# Design review: a nanobody against a Cycloclasticus sulfurtransferase

The target is a sulfurtransferase, or possibly one domain of it, from an unclassified Cycloclasticus.

Target sequence: MNGRLTEWIKLDYKTDSGIQEVKKSKLIPRLSEEKLARMLSVFAAIKDEQKILVDIRAEQEYIGKESQIEVYGHIPSAINIPWTKNLTAGFKKFRPANELKTLYADLDPAKEITVYCNRGTEIGVSYVVLRTLRSKVRSYDGSWFEWSLNKELPIVNESK

Starting nanobody: QVQLVESGGGLVQPGGSLRLSCAASGFISSINAMGWYRQAPGKQRELVARFYLSGYKHYADSVKGRFTISGDNAKNTVYLQMNSLKPEDTAVYYCNARVWGPRANPGANNYWGQGTQVTVSS

Predicted structure:
Amino acid sequence: MNGRLTEWIKLDYKTDSGIQEVKKSKLIPRLSEEKLARMLSVFAAIKDEQKILVDIRAEQEYIGKESQIEVYGHIPSAINIPWTKNLTAGFKKFRPANELKTLYADLDPAKEITVYCNRGTEIGVSYVVLRTLRSKVRSYDGSWFEWSLNKELPIVNESK
Amino acid sequence: QVQLVESGGGLVQPGGSLRLSCAASGFISSINAMGWYRQAPGKQRELVARFYLSGYKHYADSVKGRFTISGDNAKNTVYLQMNSLKPEDTAVYYCNARVWGPRANPGANNYWGQGTQVTVSS
């Protein structure tokens, strides 16, 4: 039951206020073991040079000027490539293959990409395109909504 | 706390080149991106280029092909090579470092230098 996030919180309690026998219920009931492992994997990617976090939301959400979620900003180290850039004007069709290759040309093909959006429902366009271009592509389905619910996870807000 | 020191600004004629550098010091272990912003008089500050820990580089459309950002992680320094300079590039250039950490004050996840003036005039 105790995942790495729970262990991290325990260590924080040890340094500040001593060890508590009773754990706060808000930490344990909020996360399944699978969700915790996925969140910790994304957290570890923040400082991993071999991993690239890609925020596929609109630029205004990435920079923290707008939010569909009450929390503004993005996951640290994430770059922004909005999913709509994979599509032609009006979002009717995928862009030609040469344009898609150019869109992602600066991403080292040896590195693992993890994409995220607001709630995990808009990942498909970017995921499909990236999978046609490279093999190491993952999704973070919890996305910004899940990340932002846990106040102990770091964020960057360029606007504030 | 992170401190940023810019250098390399100056006066240059159109078509000329300058190289800016920015050295980070202090608590630097949490830096995950460094970059350059610029602000011309009466304008809003705008992103010019950013160098990510992953090696990814981002450029504003207005400088693509003319400016090159690079970094030396061992020296915690980022550089901006500015070629083919135009009068429109005249601005104060600010180094920026983005750090990660607990959420308590997300605005404090950005550090700024004092700026270095770049003037392009004939």
């Amino acid at each position: 039951m105790n995942g790495r996030l729970t262990e991290w919180i325990k260590l924080d309690y040890k340094t500040d206020s001593g060890i508590q026998e009773v754990k706060k219920s808000k930490l344990i009931p909020r996360l399944s073991e699978e969700k915790l492992a996925r969140m910790l994997s994304v957290f570890a990617a923040i400082k991993d040079e071999q991993k690239i976090l890609v925020d596929i939301r609109a630029e205004q959400e990435y920079i923290g000027k707008e939010s569909q979620i009450e929390v503004y900003g993005h996951i640290p180290s994430a770059i922004n490539i909005p999913w709509t850039k994979n599509l032609t004007a009006g979002f009717k069709k995928f862009r030609p293959a040469n344009e898609l290759k150019t869109l992602y040309a600066d991403l080292d093909p040896a590195k693992e990409i993890t994409v995220y959006c607001n709630r995990g429902t808009e990942i498909g366009v970017s995921y499909v395109v990236l999978r046609t271009l490279r093999s190491k592509v993952r999704s973070y389905d919890g996305s910004w909504f899940e990340w932002s619910l846990n106040k102990e996870l770091p964020i960057v807000n360029e606007s504030k | 706390q992170v401190q940023l020191v810019e250098s390399g600004g100056g006066l240059v004629q159109p078509g000329g080149s300058l190289r800016l550098s920015c050295a980070a010091s202090g608590f630097i272990s949490s830096i995950n991106a460094m970059g350059w912003y610029r602000q011309a008089p009466g304008k809003q500050r705008e992103l010019v280029a950013r160098f990510y820990l992953s090696g990814y580089k981002h450029y504003a459309d207005s400088v693509k092909g003319r400016f090159t950002i690079s970094g030396d992680n061992a020296k915690n320094t980022v550089y901006l090579q500015m070629n083919s300079l135009k009068p429109e590039d005249t601005a104060v250039y600010y180094c920026n470092a983005r750090v990660w950490g607990p959420r308590a004050n997300p605005g404090a996840n950005n550090y700024w230098g004092q700026g270095t003036q770049v003037t392009v005039s004939s």

The site spans helix residues such as I46, K47 and S148, strand residue I79, and loops around P76, D106 and N150 to K160. Numbering is sequential along each chain rather than following an antibody scheme. All structures here are models, and every binding effect is a prediction drawn from them.

At the start, the binder's CDR3 sets W100 against target F43, I46, K47, P76 and P154, while its R103 hydrogen-bonds to the target backbone around S148. In CDR2, Y56 lies against target I79, D106 and L107, and R50 forms a salt bridge with target E158.

## 1. G107R+N109I

Introducing G107R+N109I is predicted to lower binding sharply. Neither CDR3 residue has much contact to lose, yet the variant cannot be placed reliably. The old contacts do not explain this; the loop may need glycine's flexibility.

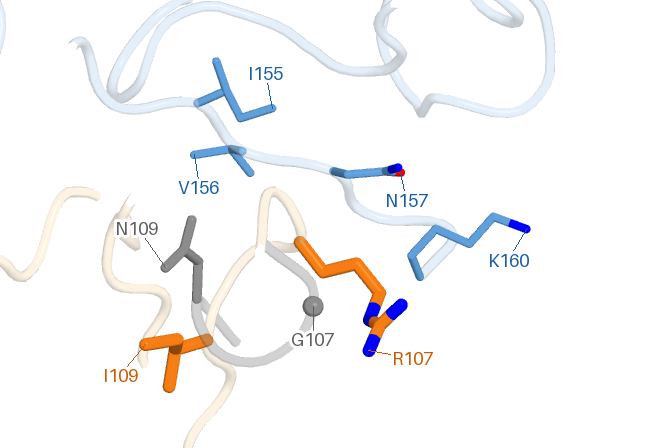
G107R+N109I near target I155, V156, N157 and K160, with old side chains gray, new ones orange and target residues blue. Throughout, dashed lines are the polar contacts of just the one model drawn; the text follows the consensus of the predictions, so the two can differ.

## 2. Y52R+R103G+P106D+N109D

Against the best design so far, this variant loses heavily on predicted affinity, and its position is uncertain. Glycine cannot supply R103's side-chain hydrogen bonds, a plausible cause, though three other substitutions accompany it.

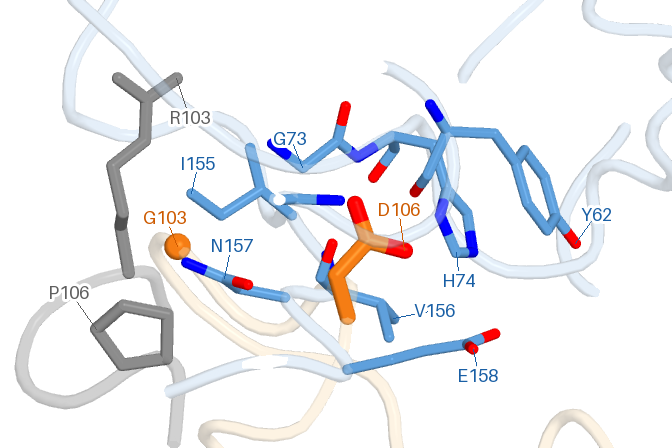
R103G+P106D overlaid on the earlier pose, with target Y62, H74, I155 and E158.

## 3. N32D+R98I+G101V+P102I

With N32D+R98I+G101V+P102I, the binder is expected to grip the target better, and all four carry forward.

The pose shifts. In CDR1, D32 meets target P76 and V156 and hydrogen-bonds to the S77 backbone. I98 trades arginine's bonds to target H74 and E158 for packing against V156 and E158. V101 pairs backbones with target I155, and I102 reaches E152 and P154. Binder R103 and A104 also gain backbone bonds to target K151. CDR3 seems to fit this stretch more closely, but no single substitution can take the credit.

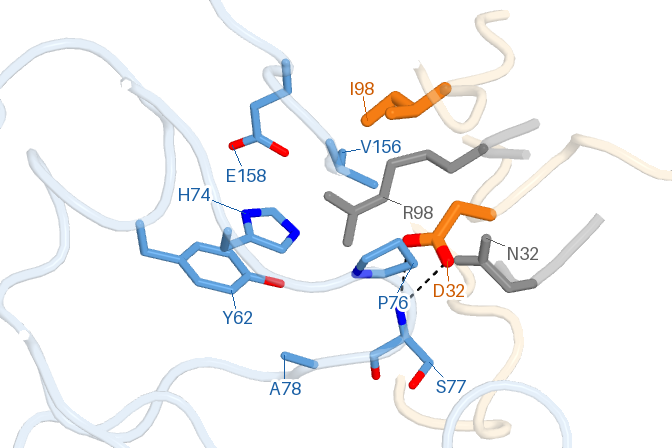
R98I+N32D among target H74, P76, S77, V156 and E158.

## 4. D32S+Y52G+W100D

The predicted outcome of D32S+Y52G+W100D is a large loss, with no dependable binding mode. W100D puts a small, charged group where a broad ring covered target I46, P76 and P154, probably a poor exchange on a nonpolar patch.

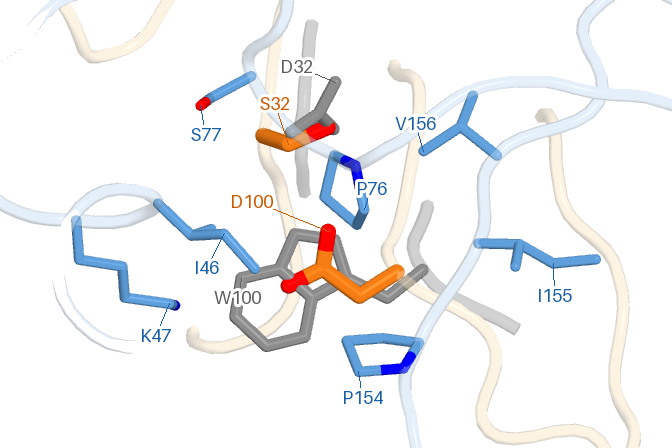
W100D+D32S with target I46, K47, P76, S77 and P154.

## 5. Y52D+L53V+Y56D

Introducing Y52D+L53V+Y56D is expected to weaken binding greatly, and the model finds no convincing placement. Binder Y52 and L53 only graze the target, but Y56 rests against I79, D106 and L107. Aspartate there may both lose nonpolar contact and repel target D106.

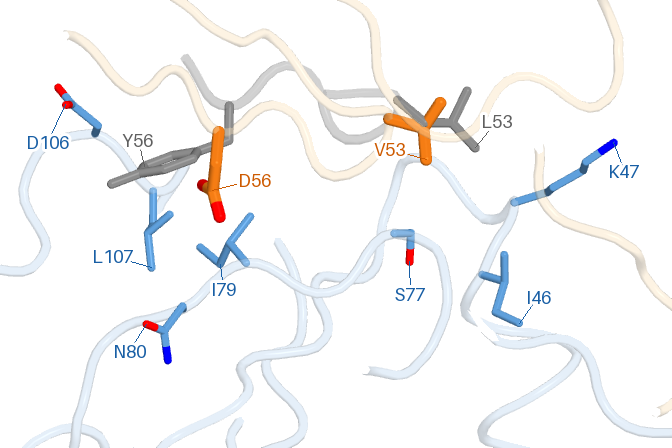
Y56D+L53V overlaid on the earlier pose, with target I46, I79, D106 and L107.

## 6. W100L+V101L+R103H+A104Q

This variant falls far behind on predicted affinity and has no reliable pose. All four positions touch the target, with binder residues 101, 103 and 104 making backbone bonds to I155 or K151. Changing them together may distort the loop.

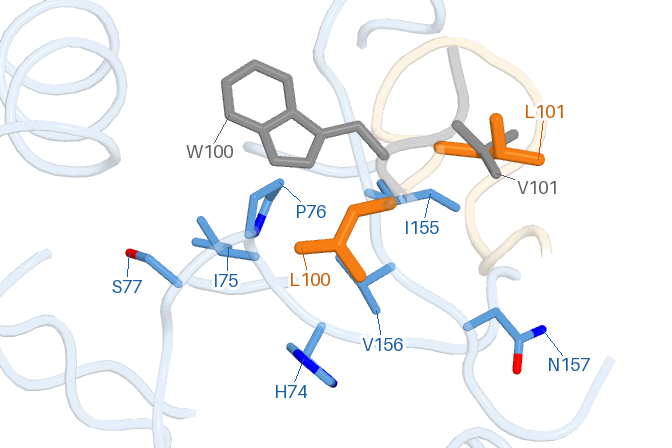
W100L+V101L overlaid on the earlier pose, with target H74, P76, I155 and V156.

## 7. D32N+R50Q+V99L+R103H

With these substitutions, the modelled grip is worse. Binder N32 keeps aspartate's contacts and L99 stays peripheral. Q50, however, loses the salt bridge to target E158. H103 keeps its backbone bond to target K151 but not arginine's bonds to S148 and N150. The two lost arginines are the likeliest explanation.

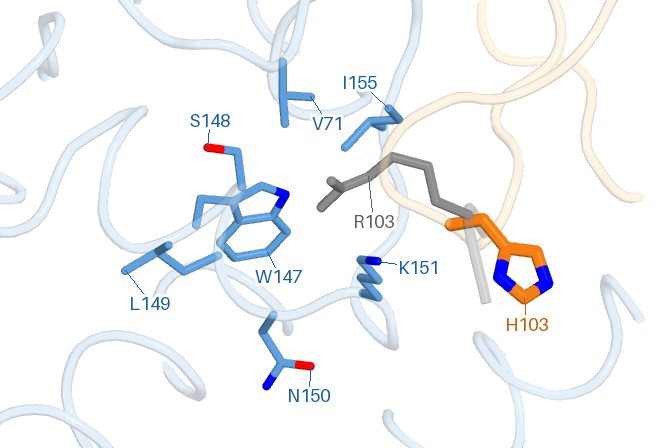
R103H with target V71, S148, N150, K151 and I155.

## 8. D32F+Y52S+Y56S+I102T

For target engagement, the computed outcome is a large loss, with no trustworthy placement. Binder positions 56 and 102 become small and polar, presumably weakening their packing, while phenylalanine may crowd position 32 against target P76 and S77.

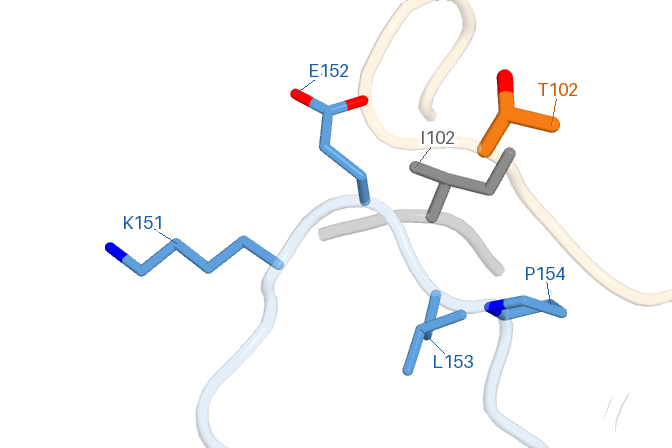
I102T overlaid on the earlier pose, with target K151, E152, L153 and P154.

## 9. S54T+Y56D+V99I

Introducing S54T+Y56D+V99I is predicted to lower binding greatly. Binder D56 leaves target I79, D106 and L107 for I52 and a salt bridge with K111. T54 also bonds to K111 and I99 stays marginal, while binder S29 loses its backbone bond to target K47. The new polar contacts apparently do not repay what is lost.

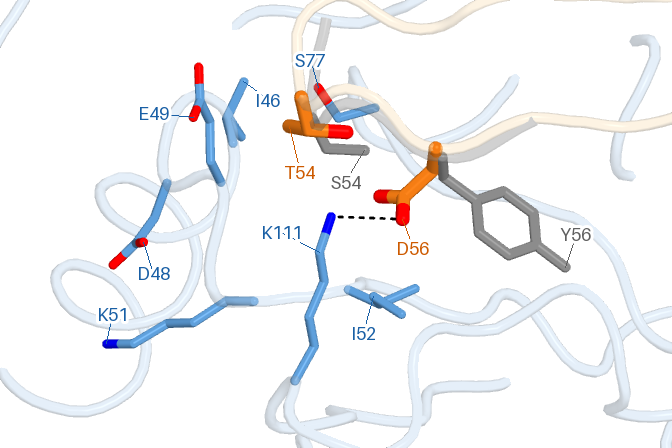
S54T+Y56D with the old binder overlaid on the new pose, near target I46, I52 and K111.

## 10. V101G+R103G+N109D

Against the best design so far, this variant loses badly on predicted affinity and cannot be positioned with confidence. Two glycines remove R103's side-chain bonds and probably loosen the segment paired with target K151 and I155.

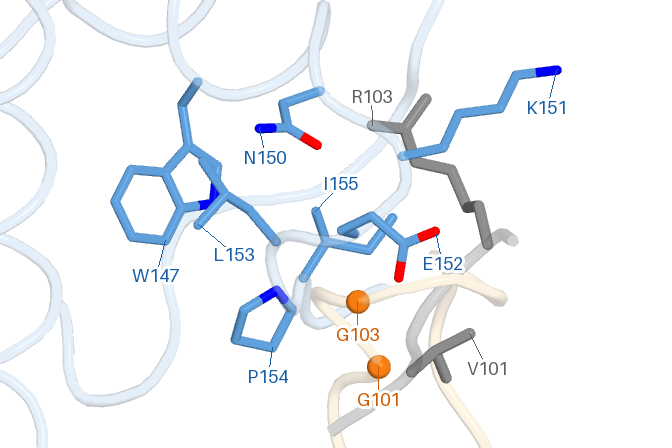
R103G+V101G overlaid on the earlier pose, with target N150, K151, P154 and I155.

## 11. Y52R+S54N

With Y52R+S54N, the binder is predicted to grip about the same, and the pair is not kept. Binder R52 gains a hydrogen bond to target Y62 and a salt bridge to E158, while N54 only brushes S77. Binder S29 loses its bond to target K47, perhaps offsetting the gain.

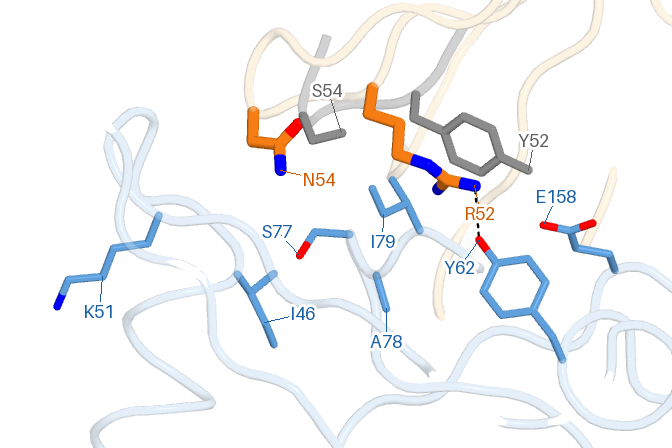
Y52R+S54N with target Y62, S77, I79 and E158.

## 12. D32P+L53E+W100E+R103T

The expected outcome is a large loss of engagement, and the pose is unresolved. Binder W100's nonpolar patch is offered a charge, and threonine probably cannot reach the target backbone that R103 bonds to. Proline may also strain CDR1.

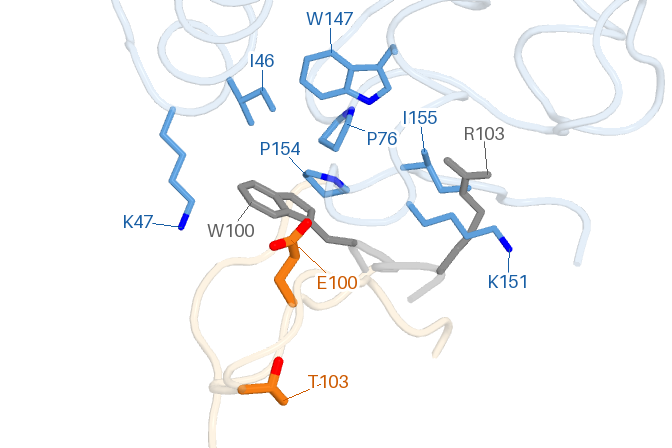
W100E+R103T overlaid on the earlier pose, with target I46, P76, K151 and P154.

## 13. L53K+Y56V+I102F

Introducing L53K+Y56V+I102F is predicted to raise binding, and this becomes the best design so far.

Binder F102 lies against target I9, L153 and P154, nonpolar partners well suited to an aromatic ring. K53 makes no lasting contact, and V56 retains only target I79. Elsewhere, binder Y52 meets target Y62 and bonds to E158. F102 is the most plausible contributor, though it is not tested alone.

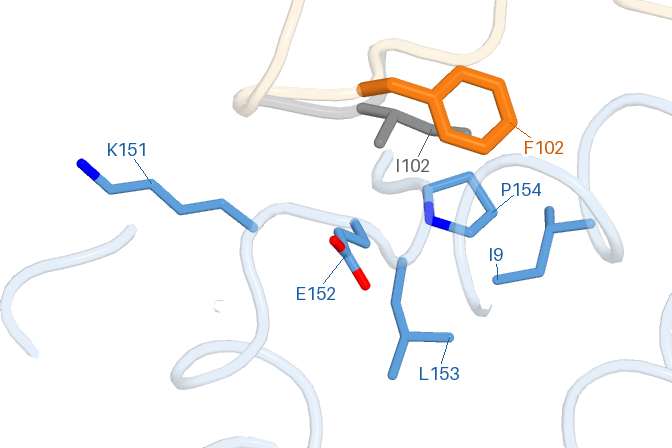
I102F with the old binder overlaid on the new pose, near target I9, L153 and P154.

## 14. F102T+R103W

This variant loses by a wide margin on predicted affinity. The pose shifts, neither new residue holds a steady contact, and binder A104 lets go of target K151 and E152. The original pair appears to anchor CDR3, one by packing and the other largely by hydrogen bonds.

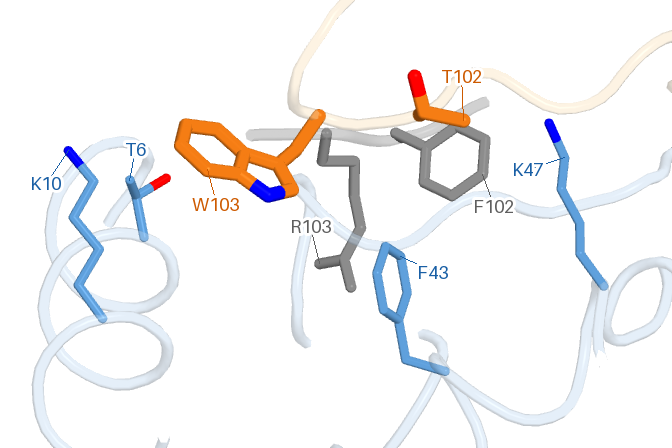
R103W+F102T with the old binder overlaid on the new pose, near target T6, K10, F43 and K47.

## 15. V99F+W100M

With V99F+W100M, the computed grip is about the same, and neither substitution is kept. Binder F99 stays peripheral. M100 retains target P76 and P154 but gives up Y13, I46 and K47. The tie suggests that covering the prolines may matter more than tryptophan's full reach.

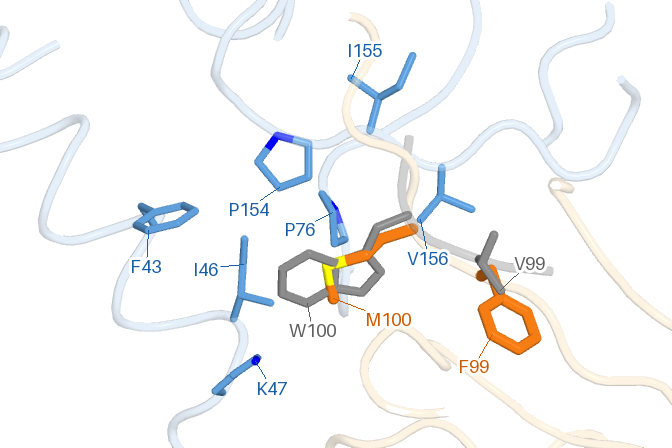
W100M+V99F with target I46, K47, P76, P154 and I155.

## 16. K53I+V56Y

The predicted outcome of K53I+V56Y is an improvement, and both are kept. Binder I53 settles against target I46 and S77, where lysine had no steady contact. The restored Y56 again covers target I79, D106 and L107. Binder S54 and N109 gain bonds to target K111 and N157, although Y52 loses Y62 and E158. Fuller CDR2 packing probably explains the gain.

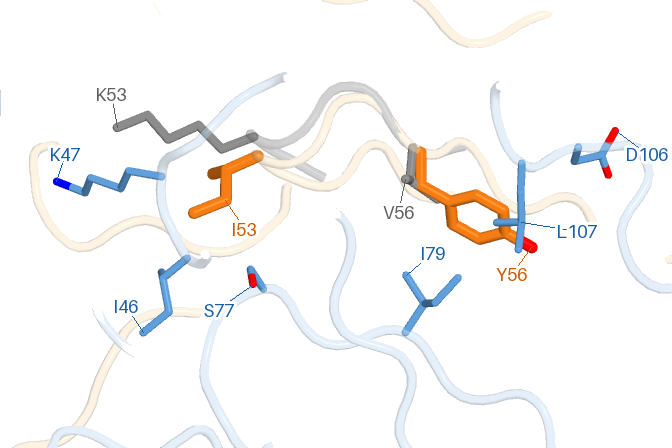
V56Y+K53I with the old binder overlaid on the new pose, near target I46, S77, I79 and L107.

## What this target wants

The best design overall comes from step 16 and carries N32D+L53I+R98I+G101V+P102F. Its interface is confidently modelled, and it is predicted to bind far better than the start.

Final nanobody: QVQLVESGGGLVQPGGSLRLSCAASGFISSIDAMGWYRQAPGKQRELVARFYISGYKHYADSVKGRFTISGDNAKNTVYLQMNSLKPEDTAVYYCNAIVWVFRANPGANNYWGQGTQVTVSS

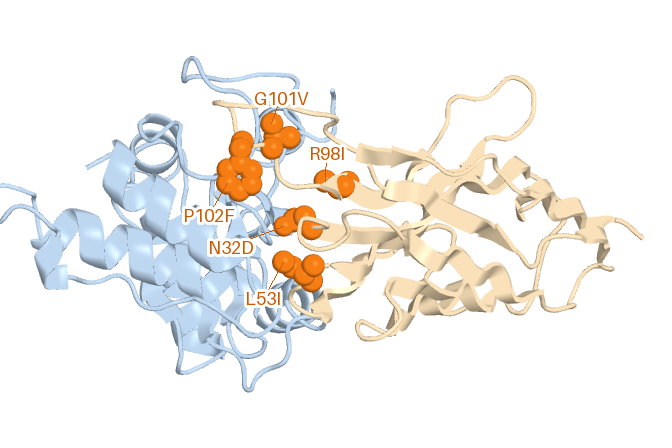
The final complex, target pale blue and binder pale orange, with side chains that differ from the start as orange spheres.

The predictions favor a CDR3 that follows the target's K151 to I155 stretch. That means a large nonpolar residue at binder position 100 over target P76 and P154, V101 pairing backbones with I155, and F102 against I9, Y13 and P154. They also favor R103, bonding to the backbone of target S148 and N150: every variant that replaces it fares worse, though always alongside other substitutions.

Around that core, the models favor binder I53 against target I46, Y56 over I79 and L107, and R50 paired with E158. Binder D32 bonds to the target's S77 backbone, as asparagine also can.

The predictions argue against acidic residues at binder positions 56 and 100, small polar ones at 56 and 102, and trading nonpolar packing for a new salt bridge. Since every step combines substitutions, these preferences remain inferences.